The binder covers a mixed surface on its target, ChiA1-BD-binding domain protein: a helix that displays basic and hydrophobic side chains side by side, and a neighbouring stretch rich in charged residues. The binder is a 64-residue miniprotein that meets this surface with two helices and a loop. All structures and binding outcomes here are computed, and none has been measured.

Target sequence: MTQTERARQLRPYIIKASASLTDADAVKAKELYDRWTAGMSVEVNDRLVYADRLYRVTQAHTTQEGWEPDKVPALFTVIDETHAGTQDDPIPAAKGMEYTYGLYYTDPEDGKLYRCERTGEQPGGKVTLQFLPHELVGLYFTEV

Starting binder: MSEEEENRLEFRFTRKHERAFLRRNGRSGMDPLDFINKDPRLKREYDRAQDQADREYERAKRRQ

Folding the sequences together gives this model.
């Protein structure tokens, strides 16, 4: 069996493996995933790299200019497992992001630090929000 | 083009043609490894889809 034939036999396993990685592992191996470009036919749960961050597709669509992953939270969710979410290593917030109660986030618009929290919610609980932390102070975030 | 970018381009076309193969056979969202090795006709069709992916990848690579 030639080296090329061997690579062909492995290809479906490689595709399967990349799709099966946890978000934590996927963010460490971003080179497995395609870069976002306009004109791609994408499906739900596809992972794409844009501006050095990993995103997950939440609705099937054809990509286009003006619908970049950081601009359309209805179509993409950022995956960010590179920050601990502590006060000294906060997660860069994004619209449409899944937030974790008890973790810390930097808001990209005002540059300030926020803690995700809500009366009656336990630390470690998760919520997906279409807004940035400064827009939801007193509801889901407290300015630190 | 870096080796990392060549791999991404190769995976792009591989995934595109695998998805088209699944769609044509009414198996969208399924894992081809669950069934192609049990049906020689589907295995040959899958292999042809991968041949198409290889040709498209090589064409795209040469346009660099």
């Amino acid at each position: 069996m030639t080296q090329t034939e061997r690579a062909r036999q492995l290809r479906p396993y490689i595709i399967k493996a990349s799709a099966s990685l946890t978000d934590a592992d996927a963010v460490k191996a971003k080179e497995l995933y395609d870069r976002w470009t306009a004109g791609m036919s994408v499906e739900v749960n596809d992972r794409l790299v844009y501006a050095d961050r990993l995103y997950r597709v939440t609705q099937a669509h054809t990509t286009q200019e003006g619908w970049e992953p950081d601009k359309v939270p209805a179509l993409f969710t950022v995956i960010d497992e590179t920050h601990a979410g502590t006060q000294d290593d906060p997660i860069p917030a994004a619209k449409g992001m899944e937030y974790t109660y008890g973790l810390y986030y930097t808001d990209p618009e005002d540059g300030k630090l926020y803690r995700c929290e809500r009366t009656g919610e336990q630390p470690g609980g998760k919520v997906t929000l279409q807004f940035l932390p400064h827009e939801l102070v007193g509801l889901y975030f407290t300015e630190v | 083009m870096s080796e990392e970018e060549e791999n991404r381009l190769e995976f792009r076309f591989t995934r595109k043609h695998e998805r088209a193969f699944l769609r044509r056979n009414g198996r969208s969202g399924m894992d081809p490894l669950d069934f192609i090795n049990k049906d020689p006709r589907l295995k040959r069709e899958y292999d042809r889809a991968q041949d198409q992916a290889d040709r498209e990848y090589e064409r795209a690579k040469r346009r660099q």

Each variant is made from, and compared with, the best design so far, called the reference.

Problem: What is the expected binding outcome of D47Y?

Solution: Probably diminished binding. Binder D47, in the second helix, has a backbone-mediated hydrogen bond with target R8. With tyrosine there, the binder cannot be placed reliably, perhaps because a small acidic residue suits the arginine's surroundings better than a bulky ring. The starting design remains the reference.

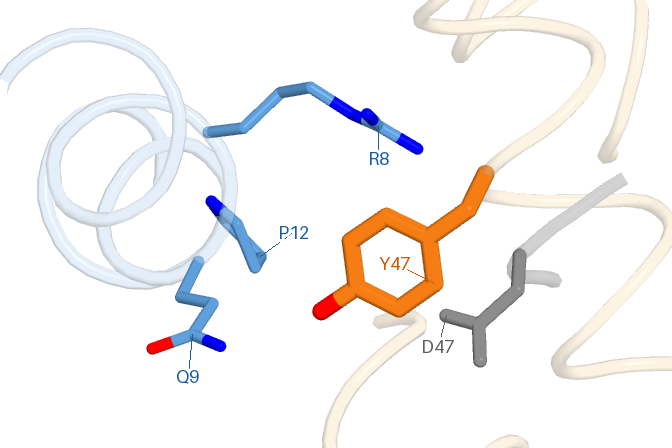
D47Y near target R8, Q9 and P12, with the old side chain in gray, the new one in orange and target residues in blue. The close-ups each come from a single predicted structure, whose polar contacts are dashed; some don't hold up in repeat predictions, and the text doesn't count them.

Problem: Does the binder bind the target better with D31Y?

Solution: Yes, far better in the prediction. In the binder's loop, D31 forms a salt bridge with target K16. Tyrosine gives up that charge pair but rests against both I15 and K16, plausibly covering more nonpolar surface. Contacts also shift along the first helix, where binder R8 trades two hydrogen bonds for a salt bridge with target D52, so the gain may not be local. D31Y is carried forward.

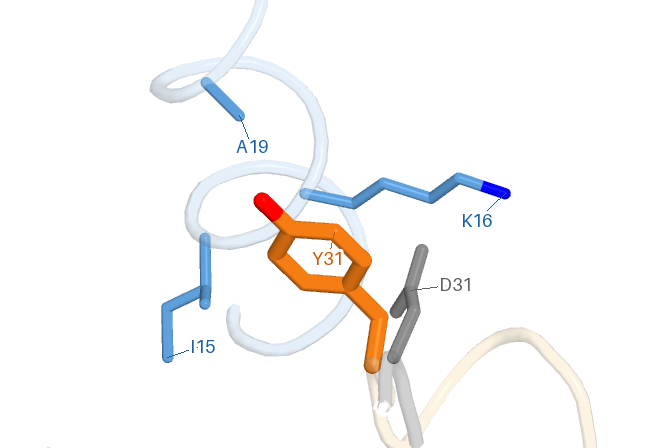
D31Y beside target I15, K16 and A19, with the old binder laid onto the new pose.

Problem: How would you characterise the impact of F11I/R12K on the bound state?

Solution: The modelled bound state is strongly destabilised. In the reference's first helix, F11 lies against target E31 and L32, and R12 against the like-charged target R35. Although the substitutions preserve hydrophobicity and charge, no dependable binding arrangement emerges. Their effects cannot be separated, and neither is kept.

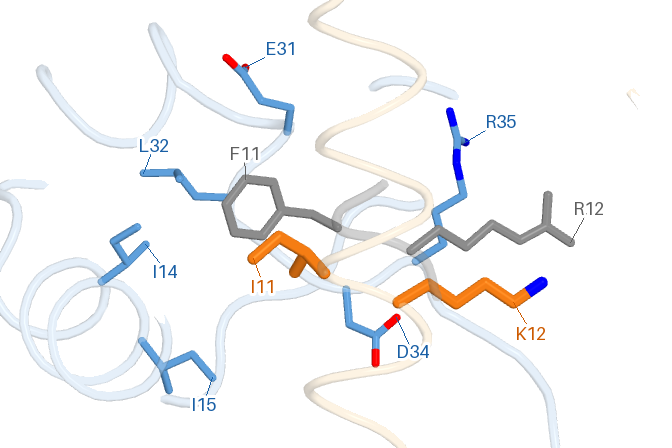
F11I/R12K among target I14, I15, E31, L32, D34 and R35.

Problem: Suppose Q50E/D51W were introduced into the binder. What would happen to its binding?

Solution: It is predicted to weaken greatly. On the second helix, Q50 hydrogen-bonds to target R11 and touches target R8, with which D51 forms a salt bridge. The variant's placement is uncertain. Tryptophan removes an acid facing the arginine, and a new acid next door apparently cannot compensate. The reference stands.

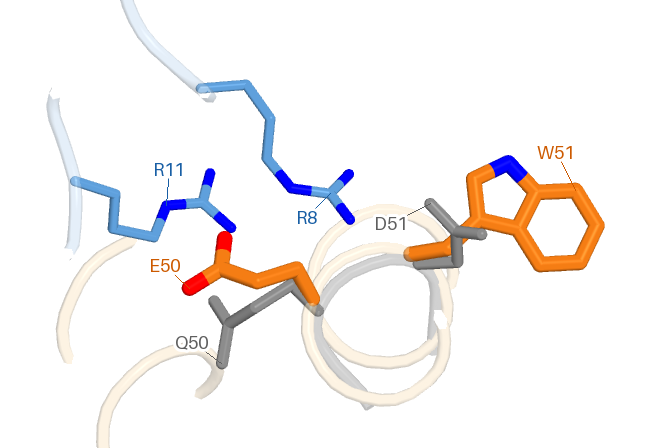
Q50E/D51W by target R8 and R11, laid onto the reference pose.

Problem: I only have budget for variants that improve binding. Does Q50Y qualify?

Solution: It doesn't; predicted binding falls sharply. Binder D51 is intact this time, yet replacing the glutamine that bonds to target R11 is enough to leave no convincing complex. A rigid ring may fit poorly beside the two target arginines. Q50 stays.

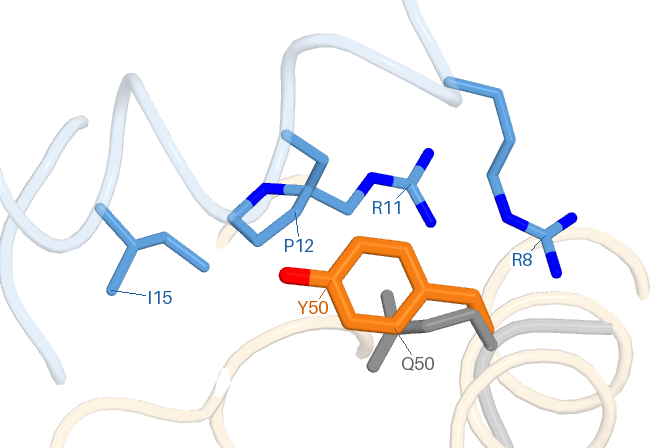
Q50Y near target R8, R11, P12 and I15, laid onto the reference pose.

Problem: What is the expected binding outcome of E10F/T14G?

Solution: Probably improved binding. The first helix loses the salt bridge from E10 to target R11, but F10 lies against target A7 and R11, with a backbone-mediated hydrogen bond to the latter. T14 leans on that same arginine, whereas G14 only grazes it and target I15. Arginine offers a flat group and a hydrocarbon stem to an aromatic ring, and glycine may make room, but neither substitution can be credited alone. Both join D31Y in the reference.

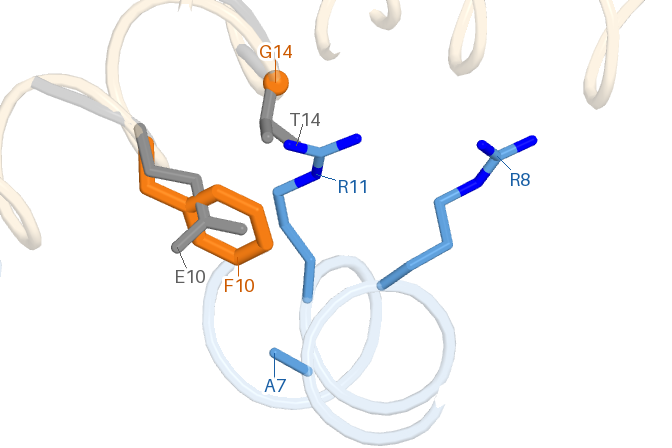
E10F/T14G with target A7, R8 and R11, the old binder laid onto the new pose.

Problem: Does the binder bind the target better with F11L?

Solution: Yes, it is predicted to bind better. In the current reference, F11 touches target R11 and I14. Leucine instead contacts I14 and L32, two aliphatic target residues, while binder F10 gains contact with target R8. Leucine's shape probably suits this hydrophobic patch better than the larger ring. F11L is carried forward.

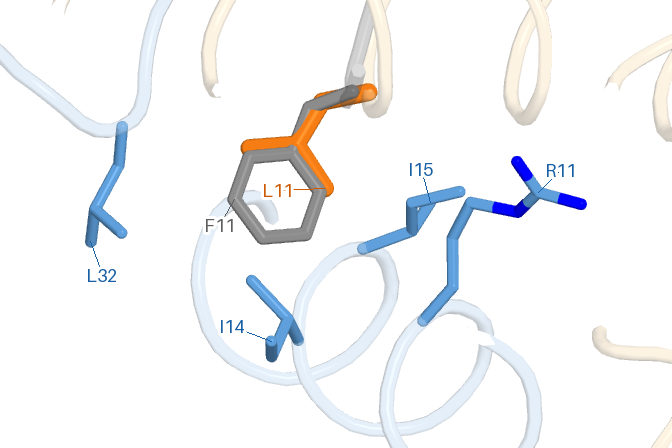
F11L among target R11, I14, I15 and L32.

Problem: How would you characterise the impact of E4K/R12S on the bound state?

Solution: Its computed stability is essentially unaltered. Near the binder's N-terminus, K4 still touches target E31 and removes a pairing of like charges. S12 replaces arginine's salt bridge to target D34 with a hydrogen bond and loses the bond to the backbone of target R35. The effects may cancel, or both may be small. The reference is unchanged.

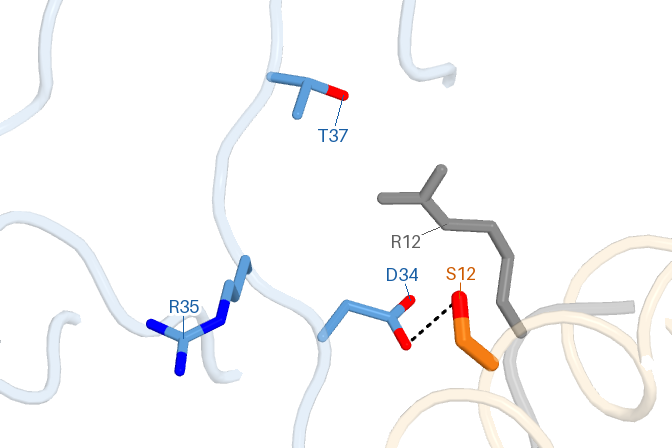
The R12S substitution of E4K/R12S, near target D34, R35 and T37.

Problem: Suppose R8D/D54Y were introduced. What would happen to binding?

Solution: It would be expected to weaken severely. Binder R8, on the first helix, hydrogen-bonds to the backbone of target K30 and Y33, while D54, on the second, forms salt bridges with target R8 and R11. Aspartate cannot donate those hydrogen bonds, and tyrosine lacks the charge for those bridges. Either loss could explain why no reliable pose is found, and the pair is dropped.

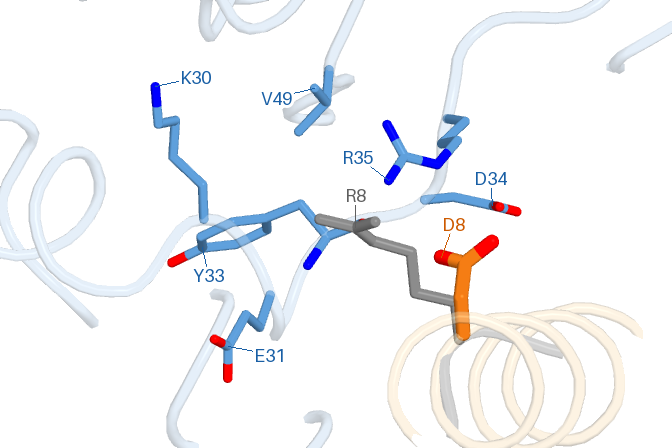
The R8D substitution near target K30, E31, Y33 and R35, laid onto the reference pose.

Problem: My budget covers only variants that improve binding. Does Y31D qualify?

Solution: It doesn't; predicted binding is flat. Restoring the loop's aspartate recovers its salt bridge to target K16, while binder D34 loses its own bridge to that lysine. This exchange may explain the tie, though the contacts do not clearly show why tyrosine's earlier advantage has faded. A substitution's value can depend on the rest of the design. Y31 stays.

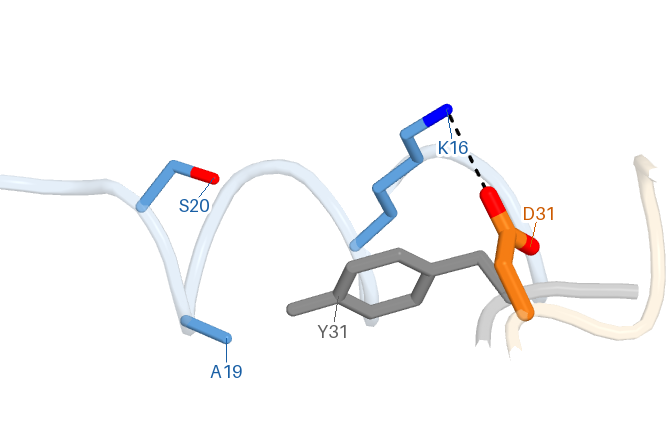
Y31D beside target K16, A19 and S20.

Problem: What is the expected binding outcome of R12S alone?

Solution: Probably unchanged binding. Serine again offers target D34 a hydrogen bond in place of a salt bridge. That bridge seems to be worth little, as is common where water competes for the charges, and the result suggests that E4K also does little in the earlier pair. The reference keeps R12.

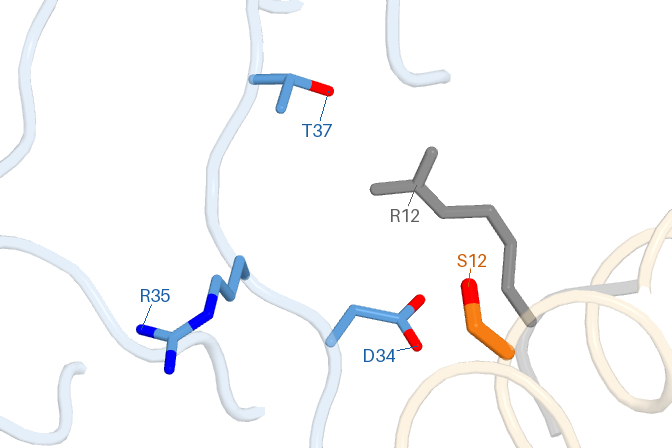
R12S near target D34, R35 and T37.

Problem: Does the binder bind the target better with G14Q/D54Q?

Solution: No, far worse by prediction, and without a trustworthy pose. Q14 adds a side chain where glycine just brushes target R11 and I15. Q54 remains polar but lacks the charge that pairs with target R8 and R11. Crowding, lost charge or both could be responsible, and neither substitution is kept.

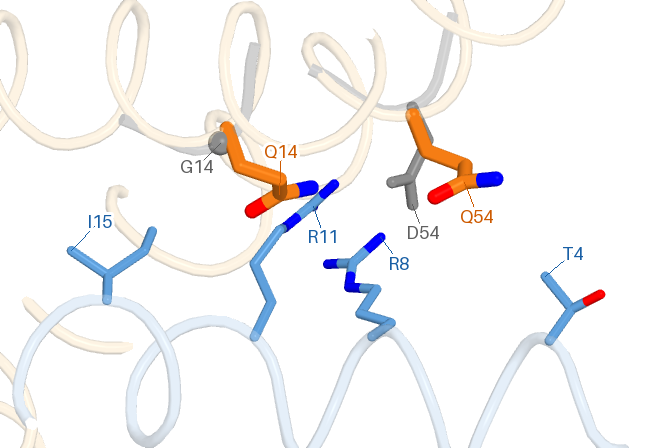
G14Q/D54Q by target T4, R8, R11 and I15, laid onto the reference pose.

Problem: How would you characterise the impact of L11M/R12Y on the bound state?

Solution: The modelled complex is about as stable as before. M11 keeps contact with target I14 and exchanges L32 for R11 and I15, while Y12 rests on target D34 and M40 without a salt bridge. The binder gains contacts at E18 and R23 but loses some near its N-terminus, perhaps an even trade. The reference stands.

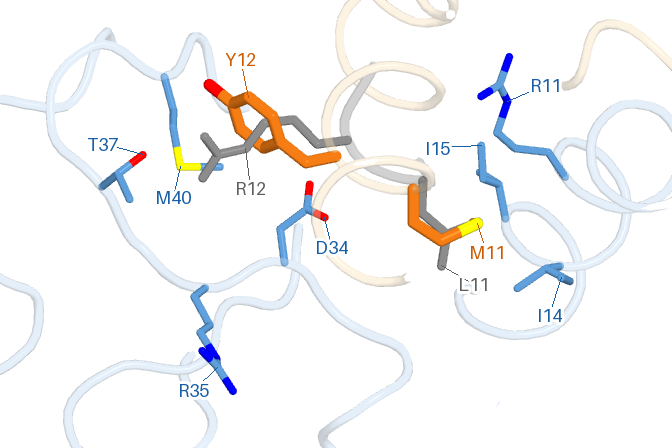
L11M/R12Y among target R11, I14, I15, D34 and M40.

Problem: Suppose F10L/G14Y were introduced. What would happen to binding?

Solution: It is predicted to become much weaker, with no well-defined complex. L10 removes the ring that covers target A7, R8 and R11, and Y14 puts a large ring close to target R11 and I15. Crowding at position 14 would fit the G14Q/D54Q result too, but neither variant isolates it. Both substitutions are discarded.

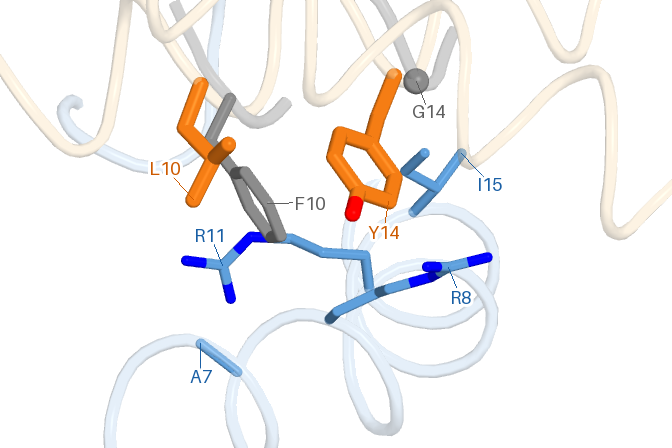
F10L/G14Y near target A7, R8, R11 and I15.

Problem: I can only pay for variants that improve binding. Does F10S/R12M qualify?

Solution: It doesn't; computed binding stays about level. S10 gives up the ring's packing but keeps the backbone-mediated bond to target R11 and adds another hydrogen bond to it. M12 simply lies against target D34. A polar contact may therefore stand in for aromatic packing at position 10. The reference is retained.

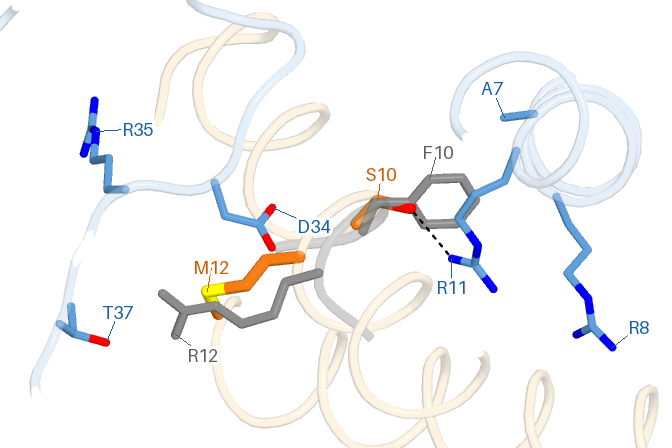
F10S/R12M with target A7, R8, R11, D34 and R35.

Problem: What is the expected binding outcome of R12A?

Solution: Probably little change. Alanine hardly reaches target D34 and makes neither arginine's salt bridge nor its hydrogen bond to the backbone of target R35. Those contacts look substantial, yet appear dispensable in this design. R12A is not adopted.

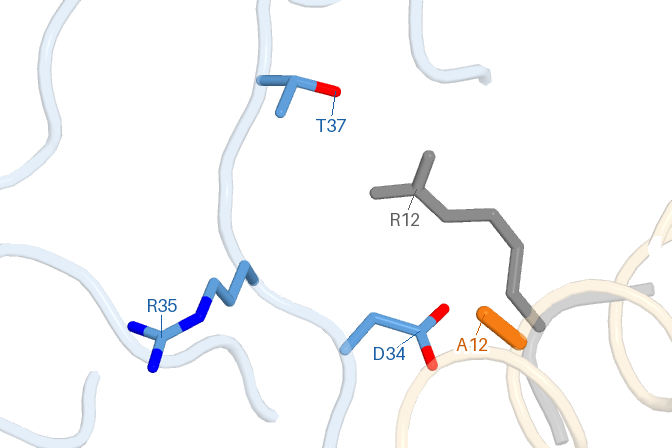
R12A near target D34, R35 and T37.

The best design overall carries E10F/F11L/T14G/D31Y. It is predicted to bind far better than the starting binder, and its interface is modelled with confidence.

Final binder: MSEEEENRLFLRFGRKHERAFLRRNGRSGMYPLDFINKDPRLKREYDRAQDQADREYERAKRRQ

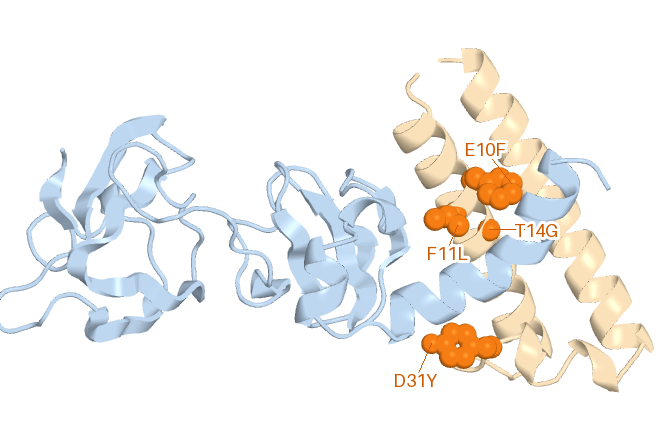
The final complex, with the target in pale blue, the binder in pale orange and the side chains that differ from the start as orange spheres.

The predictions favor a binder that meets target R8 and R11 with an acidic, polar second helix: D47, Q50, D51 and D54. Every variant that alters this group fares worse, although only the tyrosines at 47 and 50 are tested alone. Aromatic replacements and loss of charge are best avoided there.

On the first helix, they favor leucine at 11 against target I14 and L32, with methionine tolerated alongside R12Y. Hydrophobicity alone may not suffice, given the result for F11I/R12K. Phenylalanine at 10 together with glycine at 14 is favored, though serine at 10 is tolerated alongside R12M. Paired substitutions suggest keeping position 14 small and retaining binder R8 for its bonds to the target backbone.

In the loop, tyrosine at 31 beside target K16 brings a large predicted gain in the starting binder, but aspartate does about as well in the final one. Position 12 is the most permissive of those tried in the final design, where even alanine leaves predicted binding about the same.